# Tuning an antibody interface against SepF

The target is the cell division protein SepF from Synechococcales, possibly a single domain of it: MNQFTQERSQELLVIRPQTVTEGMSAVLAVRSQKTVVLDLSGMDRAQAQRTADFVSGGVRAVDGEEHRLGEHVFLMTPAGVQVTLN

The starting antibody Fv is: VH: EVQLVESGGDLVKPGGSLKLSCAASGFTFSDSGMSWVRQTPDKRLEWVATIGLDEFMIYYPDTVKGRFTISRDNAKNTLYLQMSSLKSEDTAMYYCTRDPEGGYYYFSGMEYWGQGTSVTVSS VL: NIMMTQSPSSLAVSAGEKVTMNCKSSQSLFDSVIQKNFLAWYQQKPGQSPKLLIYWASTRASGVPDRFTGSGSGTDFTLTISSVQTEDLAVYYCHQSYQPRLQTFGGGTKLEIK

A model of the two together, with the target as the first chain:
Amino acid sequence: MNQFTQERSQELLVIRPQTVTEGMSAVLAVRSQKTVVLDLSGMDRAQAQRTADFVSGGVRAVDGEEHRLGEHVFLMTPAGVQVTLN
Amino acid sequence: EVQLVESGGDLVKPGGSLKLSCAASGFTFSDSGMSWVRQTPDKRLEWVATIGLDEFMIYYPDTVKGRFTISRDNAKNTLYLQMSSLKSEDTAMYYCTRDPEGGYYYFSGMEYWGQGTSVTVSS
Amino acid sequence: NIMMTQSPSSLAVSAGEKVTMNCKSSQSLFDSVIQKNFLAWYQQKPGQSPKLLIYWASTRASGVPDRFTGSGSGTDFTLTISSVQTEDLAVYYCHQSYQPRLQTFGGGTKLEIK
Repeated sequence: MNQFTQERSQELLVIRPQTVTEGMSAVLAVRSQKTVVLDLSGMDRAQAQRTADFVSGGVRAVDGEEHRLGEHVFLMTPAGVQVTLN
Repeated sequence: EVQLVESGGDLVKPGGSLKLSCAASGFTFSDSGMSWVRQTPDKRLEWVATIGLDEFMIYYPDTVKGRFTISRDNAKNTLYLQMSSLKSEDTAMYYCTRDPEGGYYYFSGMEYWGQGTSVTVSS
Repeated sequence: NIMMTQSPSSLAVSAGEKVTMNCKSSQSLFDSVIQKNFLAWYQQKPGQSPKLLIYWASTRASGVPDRFTGSGSGTDFTLTISSVQTEDLAVYYCHQSYQPRLQTFGGGTKLEIK
């Protein structure tokens, strides 16, 4: 009796960090197979840049994807998640 | 006033190594993304490497990946390019550039360029 | 990689003439979310480093004379010099940063002044 496919409830997390440390949690969430909306609008430019750089590197390390949704807003997905932007 | 001054270019043999430096002044270096761009003898421009505000965001084209290492020392306001396994096609003028947006949101252009440092790879 | 093709490869004009040069990308450079084309133009005079002229396809960089105009969107871009001056002798490069991790330059257009 093998269940070789398992439907996981897609959990979508919205993370609006005010610090780089709060933003780092986006990487852990993607590693846990969650989709993340990362909203950097609450951060000054330099800290938003550091957060985006860290999260981008961490998401890429697990073969995830990142997509821009707005000037300060990014979608981070685990590997295998299909994203269509219209 | 923004200044970028490259150094360390030299004549080297194929397979050799060389480390380039770029001294930065006139801006908050730690808040700027930085890149290396090279110009080959036929005057073509090639992007070589980009580094974000720290060392999390580092990118290379396939032509240099595995052979070149970009790094920065924010305490010294200095950008580096460590080159190894050099080939004749690496012969170029190497420019240090500042990217004000750092690549995390969008790119507005390489507004500041150094004077370049010349690298020749020849037997 | 996004290929950037510039045309013509060279041209010669008299001072005061209008010059148009083209840059074509193999993929669209337009980001509909932020409403920008990630296309820049650089000028390189003999013996000098490149200088940014235009970014986001049509925005002049600081200190660039009004005679320089960038236009176009998507895959087709144009740099126009409305009245060429003798100091405009240079090679002009287009550059895409739509893929900031795989940036590419066009091959250049050499402008000579008769």

The site centres on a helical stretch of SepF from Arg45 to Arg60, flanked by Met24, Leu40 and the strands and loop from Glu66 to Phe74. It mixes charged side chains with hydrophobic ones. Binder residues are labelled VH or VL, and all others belong to the target. Numbering is sequential along each chain.

Every structure here is predicted, and effects on binding are computed from those models rather than measured. Each mutant is compared with the parent sequence, the best design up to that point.

## 1. VH Asp31→Asn and Met57→Leu

VH Asp31, in CDR-H1, makes a backbone hydrogen bond with Arg45. VH Met57, in CDR-H2, rests against Asp53.

Predicted affinity increases, and this mutant becomes the parent sequence. VH Asn31 hydrogen-bonds to Arg50, while VH Leu57 keeps the Asp53 contact. The new bond or leucine's lower flexibility may help, but their contributions cannot be separated.

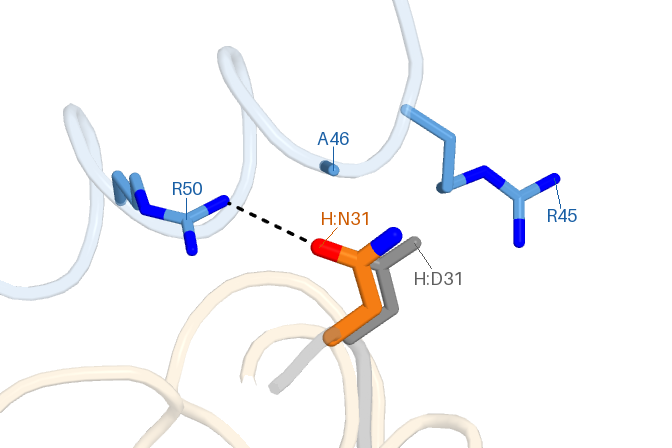
VH Asp31→Asn near Arg45, Ala46 and Arg50, with the old side chain gray, the new one orange and target residues blue. In every panel, a dashed line is a polar contact in that particular model; only those that persist from model to model count as bonds in the text.

## 2. VH Asn31→Tyr, Tyr59→Leu and Tyr106→Phe

VH Asn31 bonds to Arg50, and VH Tyr59 only grazes Ser56. In CDR-H3, VH Tyr106 lies against Arg45 and Arg68 and hydrogen-bonds to Glu71.

The changes are predicted to destabilize the complex severely, leaving no reliable binding pose. Phenylalanine lacks tyrosine's hydroxyl, and a ring at VH 31 could crowd the helix, but the cause is unresolved.

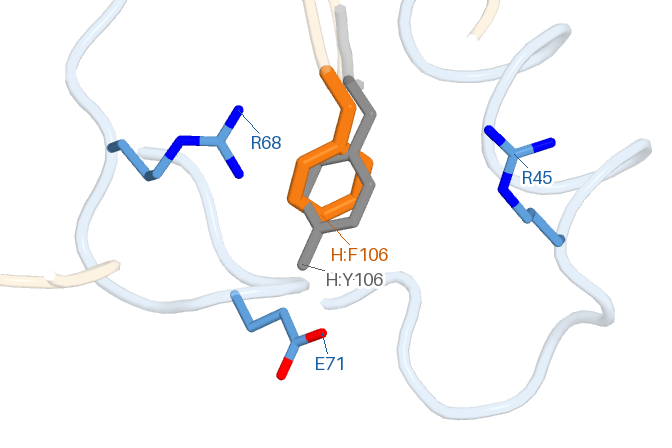
VH Tyr106→Phe with Arg45, Arg68 and Glu71.

## 3. VH Leu53→Ile, VH Tyr105→Glu and VL Val33→Arg

VH Leu53 sits on Ala46, Gln49 and Arg50. VH Tyr105 nestles among Leu40, Arg45, Ala48, Gln49, His72 and Phe74, with hydrogen bonds to Gln49, Arg68 and His72. VL Val33 covers Arg68, Leu69 and Gly70.

Predicted binding is greatly reduced, and the model cannot place the antibody with confidence. Glutamate would bring charge into a partly hydrophobic pocket, and the new arginine could repel Arg68. Either is a plausible cause.

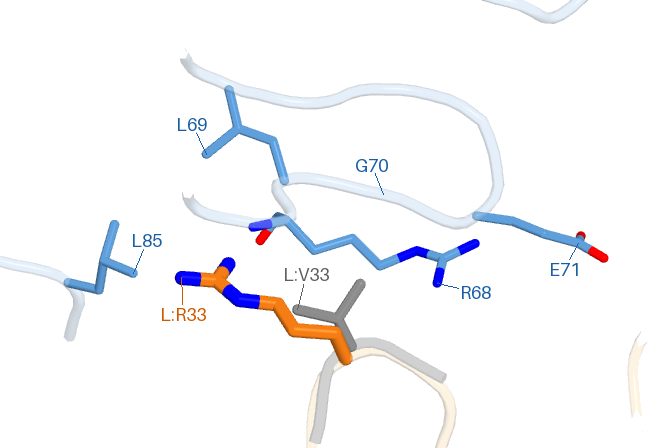
VL Val33→Arg, laid onto the parent's pose, near Arg68, Leu69, Gly70 and Glu71.

## 4. VH Asp54→Glu and Phe56→Tyr

Both positions lie in CDR-H2. VH Asp54 forms a salt bridge with Arg50, and VH Phe56 contacts Met24, Asp53 and Phe54.

This pair is predicted to stabilize the complex and is carried forward. Both new residues keep the same partners, although VL Arg101 loses a hydrogen bond to Ser56. With charge and ring preserved, a longer acid or an added hydroxyl may refine the fit.

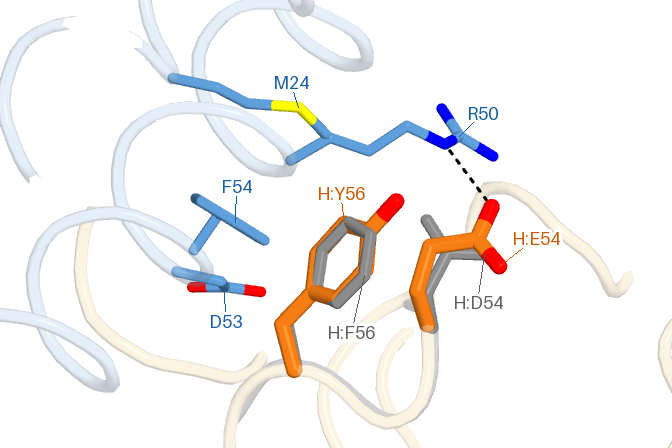
VH Asp54→Glu and Phe56→Tyr with Met24, Arg50, Asp53 and Phe54.

## 5. VH Leu53→Gln, Glu54→Asn and Tyr104→Arg

VH Leu53 lies along the helix, beside the bridge from VH Glu54 to Arg50. VH Tyr104 touches Ala52, Ser56, Glu66 and Phe74 and makes a backbone hydrogen bond with Asp53.

Predicted affinity decreases sharply, and no dependable pose emerges. The mutant gives up a hydrophobic side chain, a negative charge and an aromatic ring together, so any of these losses could be responsible.

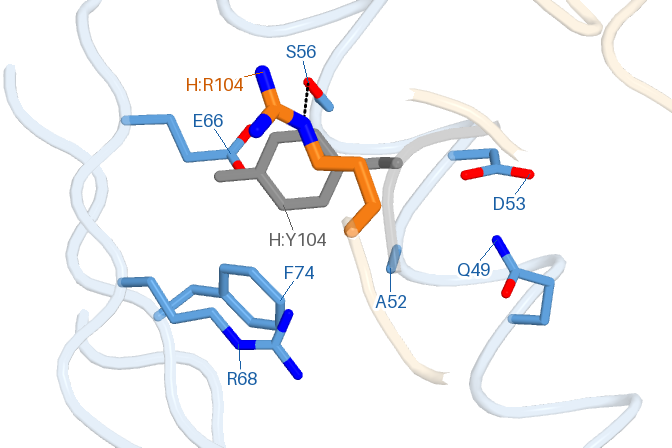
VH Tyr104→Arg among Ala52, Asp53, Ser56, Glu66 and Phe74.

## 6. VH Leu53→Val and Tyr56→Pro

VH Leu53 spans Ala46, Gln49 and Arg50, while VH Tyr56 covers Met24, Asp53 and Phe54.

The result is a large loss of predicted binding, with the antibody's position uncertain. Valine has less reach than leucine. Proline removes the aromatic surface and constrains the backbone, possibly distorting CDR-H2.

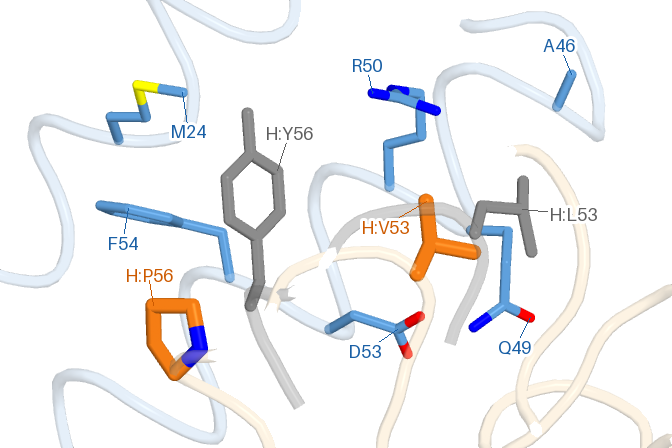
VH Leu53→Val and Tyr56→Pro with Met24, Ala46, Gln49, Arg50, Asp53 and Phe54.

## 7. VH Glu54→Leu and Tyr104→Phe

VH Glu54 pairs with Arg50, and VH Tyr104 reaches from Ala52 and Ser56 across to Glu66 and Phe74.

The mutant is predicted to destabilize the complex strongly and has no trustworthy pose. Leucine cannot form a salt bridge, which is a likely cost. The missing hydroxyl at VH 104 may also matter.

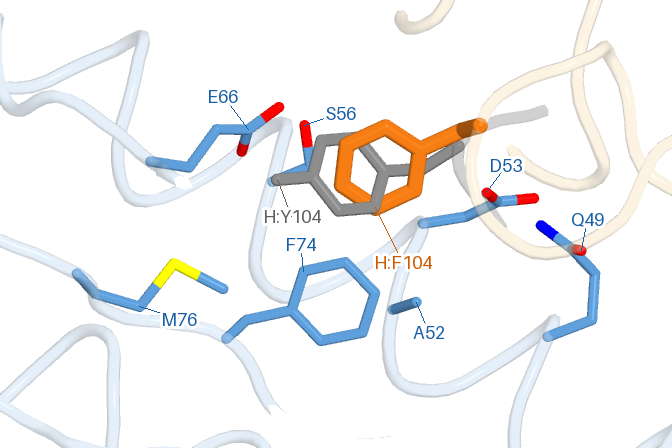
VH Tyr104→Phe near Ala52, Asp53, Ser56, Glu66 and Phe74.

## 8. VH Tyr56→Arg, VH Gly102→Asp and VL Ile34→Val

VH Tyr56 rests on Met24, Asp53 and Phe54. VH Gly102 makes a backbone hydrogen bond with Gln49, and VL Ile34 leans on Arg68.

Predicted binding is much reduced. VH Arg56 retains only Phe54, VH Asp102 finds no steady partner, and VL Val34 still meets Arg68. VH Leu53 gains a backbone bond to Asp53, but VH Glu101 loses a salt bridge to Arg45 and packing by VH Glu54 and Tyr104 diminishes. Arginine probably suits the hydrophobic patch poorly, and replacing glycine may strain CDR-H3.

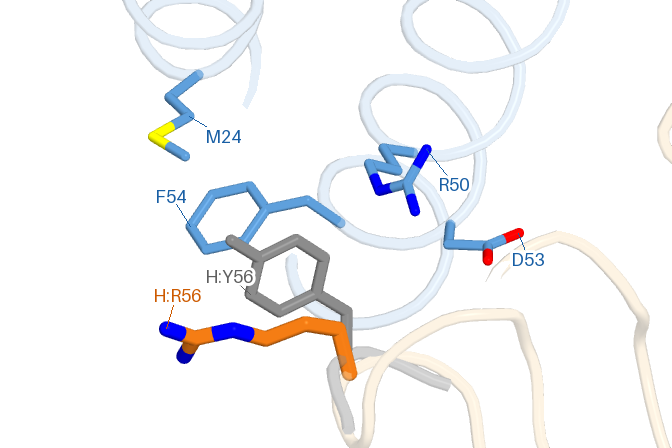
VH Tyr56→Arg with Met24, Arg50, Asp53 and Phe54.

## 9. VH Tyr104→Trp and VL Ile34→Tyr

VH Tyr104 contacts Ala52, Asp53, Ser56, Glu66 and Phe74, while VL Ile34 touches Arg68.

Predicted affinity decreases. VL Tyr34 stays on Arg68. VH Trp104 keeps Phe74 and gains a backbone bond to Arg68, a bond that VH Tyr105 loses along with its packing on Gln49. VH Tyr106 also loses its bond to Glu71. The larger rings seem to displace neighbouring CDR-H3 residues.

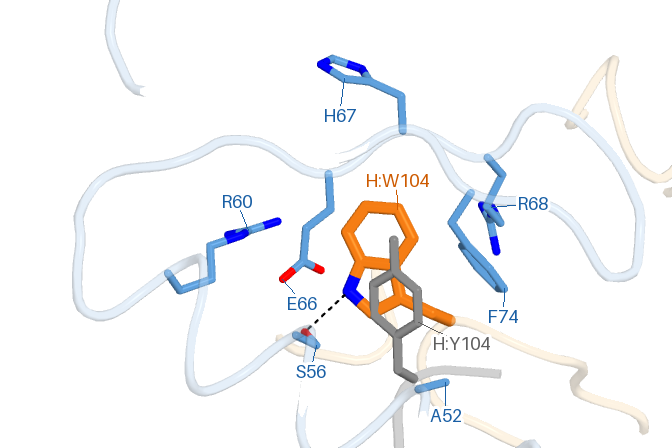
VH Tyr104→Trp near Ala52, Ser56, Glu66, Arg68 and Phe74.

## 10. VH Glu54→Tyr and Tyr56→His

These neighbours supply the salt bridge to Arg50 and the ring against Met24, Asp53 and Phe54.

A steep fall in predicted affinity follows, and the model settles on no convincing pose. Tyrosine cannot balance the charge of Arg50. Histidine, though aromatic, is smaller and more polar than the ring it replaces, so both changes may contribute.

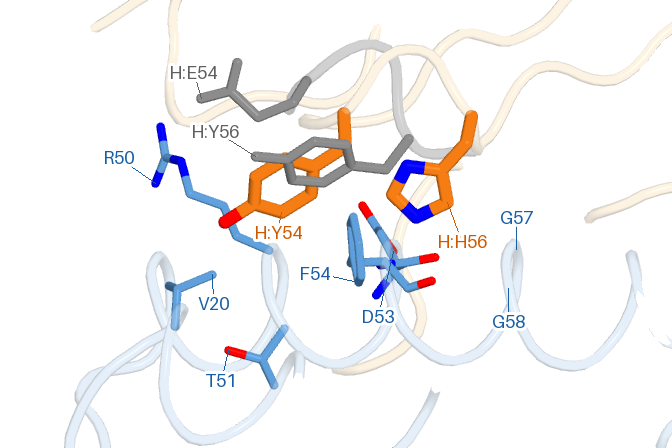
VH Glu54→Tyr and Tyr56→His, laid onto the parent's pose, near Arg50, Asp53 and Phe54.

## 11. VH Gly52→Thr and Tyr106→Arg

VH Gly52 only brushes Asp53. VH Tyr106 lies against Glu71 and hydrogen-bonds to it.

These changes are predicted to destabilize the complex greatly. Yet VH Thr52 bonds to Asp53, and VH Arg106 forms a salt bridge with Glu71. Meanwhile VH Leu53 loses Ala46 and VH Tyr56 loses Met24. Added bulk at the glycine may shift CDR-H2, costing more than the new polar contacts return.

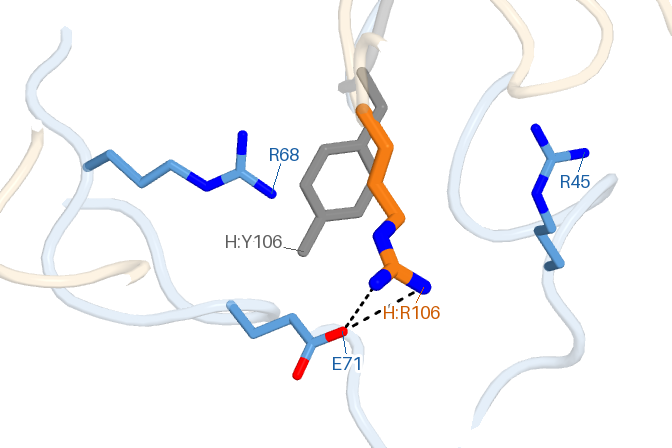
VH Tyr106→Arg with Arg45, Arg68 and Glu71.

## 12. VH Leu57→Phe, VH Tyr106→Val and VL Val33→Ile

VH Leu57 touches Asp53, VH Tyr106 bonds to Glu71, and VL Val33 rests on Arg68 and Gly70.

Predicted binding is essentially unchanged, so the parent sequence stays. VH Phe57 keeps Asp53, VL Ile33 adds Leu69, and VH Val106 merely skims Gln49 and Arg68. Hydrogen bonds appear from VH Asn31 to Arg45 and VL Arg101 to Ser56. The Glu71 contact looks dispensable, though these gains may mask its loss.

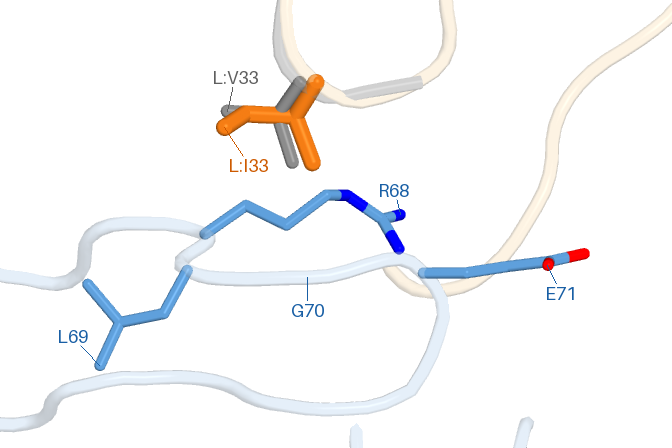
VL Val33→Ile beside Arg68, Leu69, Gly70 and Glu71.

## 13. VH Pro100→Phe, VL Gln35→Lys and VL Gln99→Ser

These positions lie in CDR-H3, CDR-L1 and CDR-L3, respectively. None contacts the target steadily in the parent sequence.

Predicted binding is improved, and the mutant becomes the new parent. The replacements make no steady target contact either, and VH Tyr104 lets go of Ala52, Asp53 and Ser56. The contacts do not explain the gain, which might come from altered loop shape.

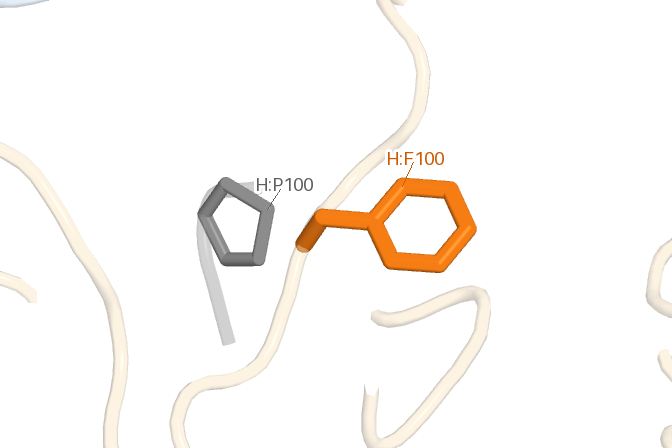
VH Pro100→Phe, with no target residue close enough to draw.

## 14. VH Glu101→Thr, VH Tyr106→Lys and VL Phe30→Leu

VH Glu101 now only grazes Arg45 and Gln49. VH Tyr106 bonds to Glu66 and touches Phe74, while VL Phe30 has no steady target partner.

The changes are predicted to stabilize the complex, and all are kept. VH Thr101 packs against Gln49 and hydrogen-bonds to it. VH Lys106 scarcely reaches Arg68, and VL Leu30 remains without steady contact. A short polar side chain suits the amide of Gln49, making threonine a plausible but unproven source of the gain.

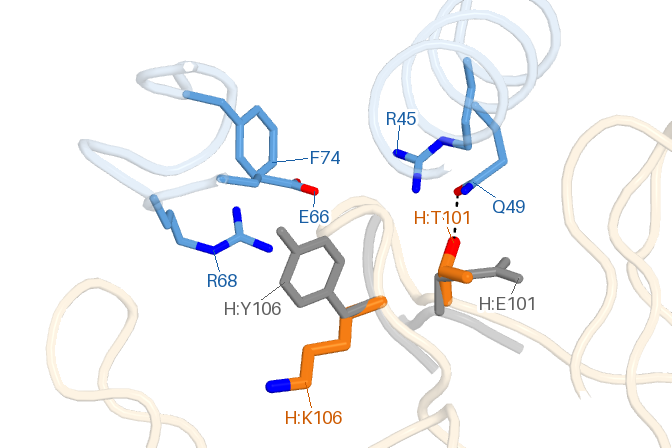
VH Glu101→Thr and Tyr106→Lys with Arg45, Gln49, Glu66, Arg68 and Phe74.

## 15. VH Tyr56→Val and Thr101→Phe

VH Tyr56 covers Met24, Asp53 and Phe54, and VH Thr101 bonds to Gln49.

Predicted affinity decreases markedly. VH Val56 reaches only Phe54, and VH Phe101 touches Gln49 without a hydrogen bond. VH Glu54 shifts its packing from Arg50 to Phe54, and VL Asp31 loses a salt bridge to Arg68. Lost ring surface and the missing bond probably both contribute.

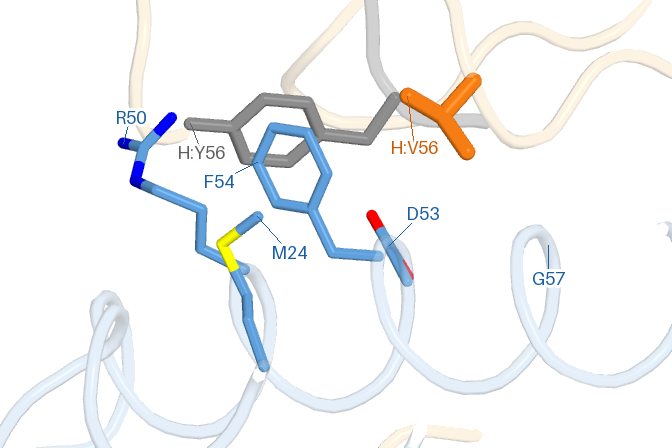
VH Tyr56→Val with Met24, Arg50, Asp53, Phe54 and Gly57.

## What SepF wants from a binder

Mutant 14 is the best design, with a confidently modelled interface and far better predicted binding than the start. It combines the changes of mutants 1, 4, 13 and 14: VH: EVQLVESGGDLVKPGGSLKLSCAASGFTFSNSGMSWVRQTPDKRLEWVATIGLEEYLIYYPDTVKGRFTISRDNAKNTLYLQMSSLKSEDTAMYYCTRDFTGGYYKFSGMEYWGQGTSVTVSS VL: NIMMTQSPSSLAVSAGEKVTMNCKSSQSLLDSVIKKNFLAWYQQKPGQSPKLLIYWASTRASGVPDRFTGSGSGTDFTLTISSVQTEDLAVYYCHQSYSPRLQTFGGGTKLEIK

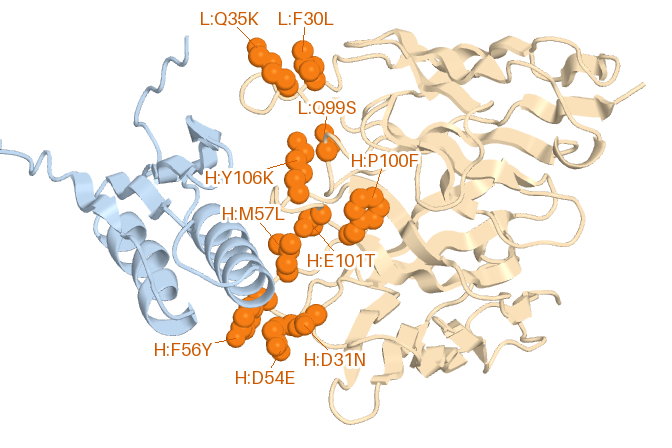
The final complex, with SepF pale blue, the binder pale orange and side chains that differ from the start as orange spheres.

In CDR-H2, the predictions favor leucine at VH 53 along the helix, an acid at VH 54 facing Arg50, and tyrosine or phenylalanine at VH 56 over Met24 and Phe54. In CDR-H3, they favor a small hydrogen-bonding residue at VH 101 for Gln49, tyrosine at VH 104, and tyrosine at VH 105 among Leu40, Ala48, His72 and Phe74. Around Arg68, the favored arrangement is aliphatic side chains at VL 33 and 34, with a salt bridge from VL Asp31. VH 57 and 106 appear more tolerant.

The predictions argue against neutralizing VH 54, putting smaller or charged residues at VH 56, replacing the glycines at VH 52 and 102, or introducing charge at VH 105 and VL 33. Because every mutant combines changes, these preferences remain inferences about single positions.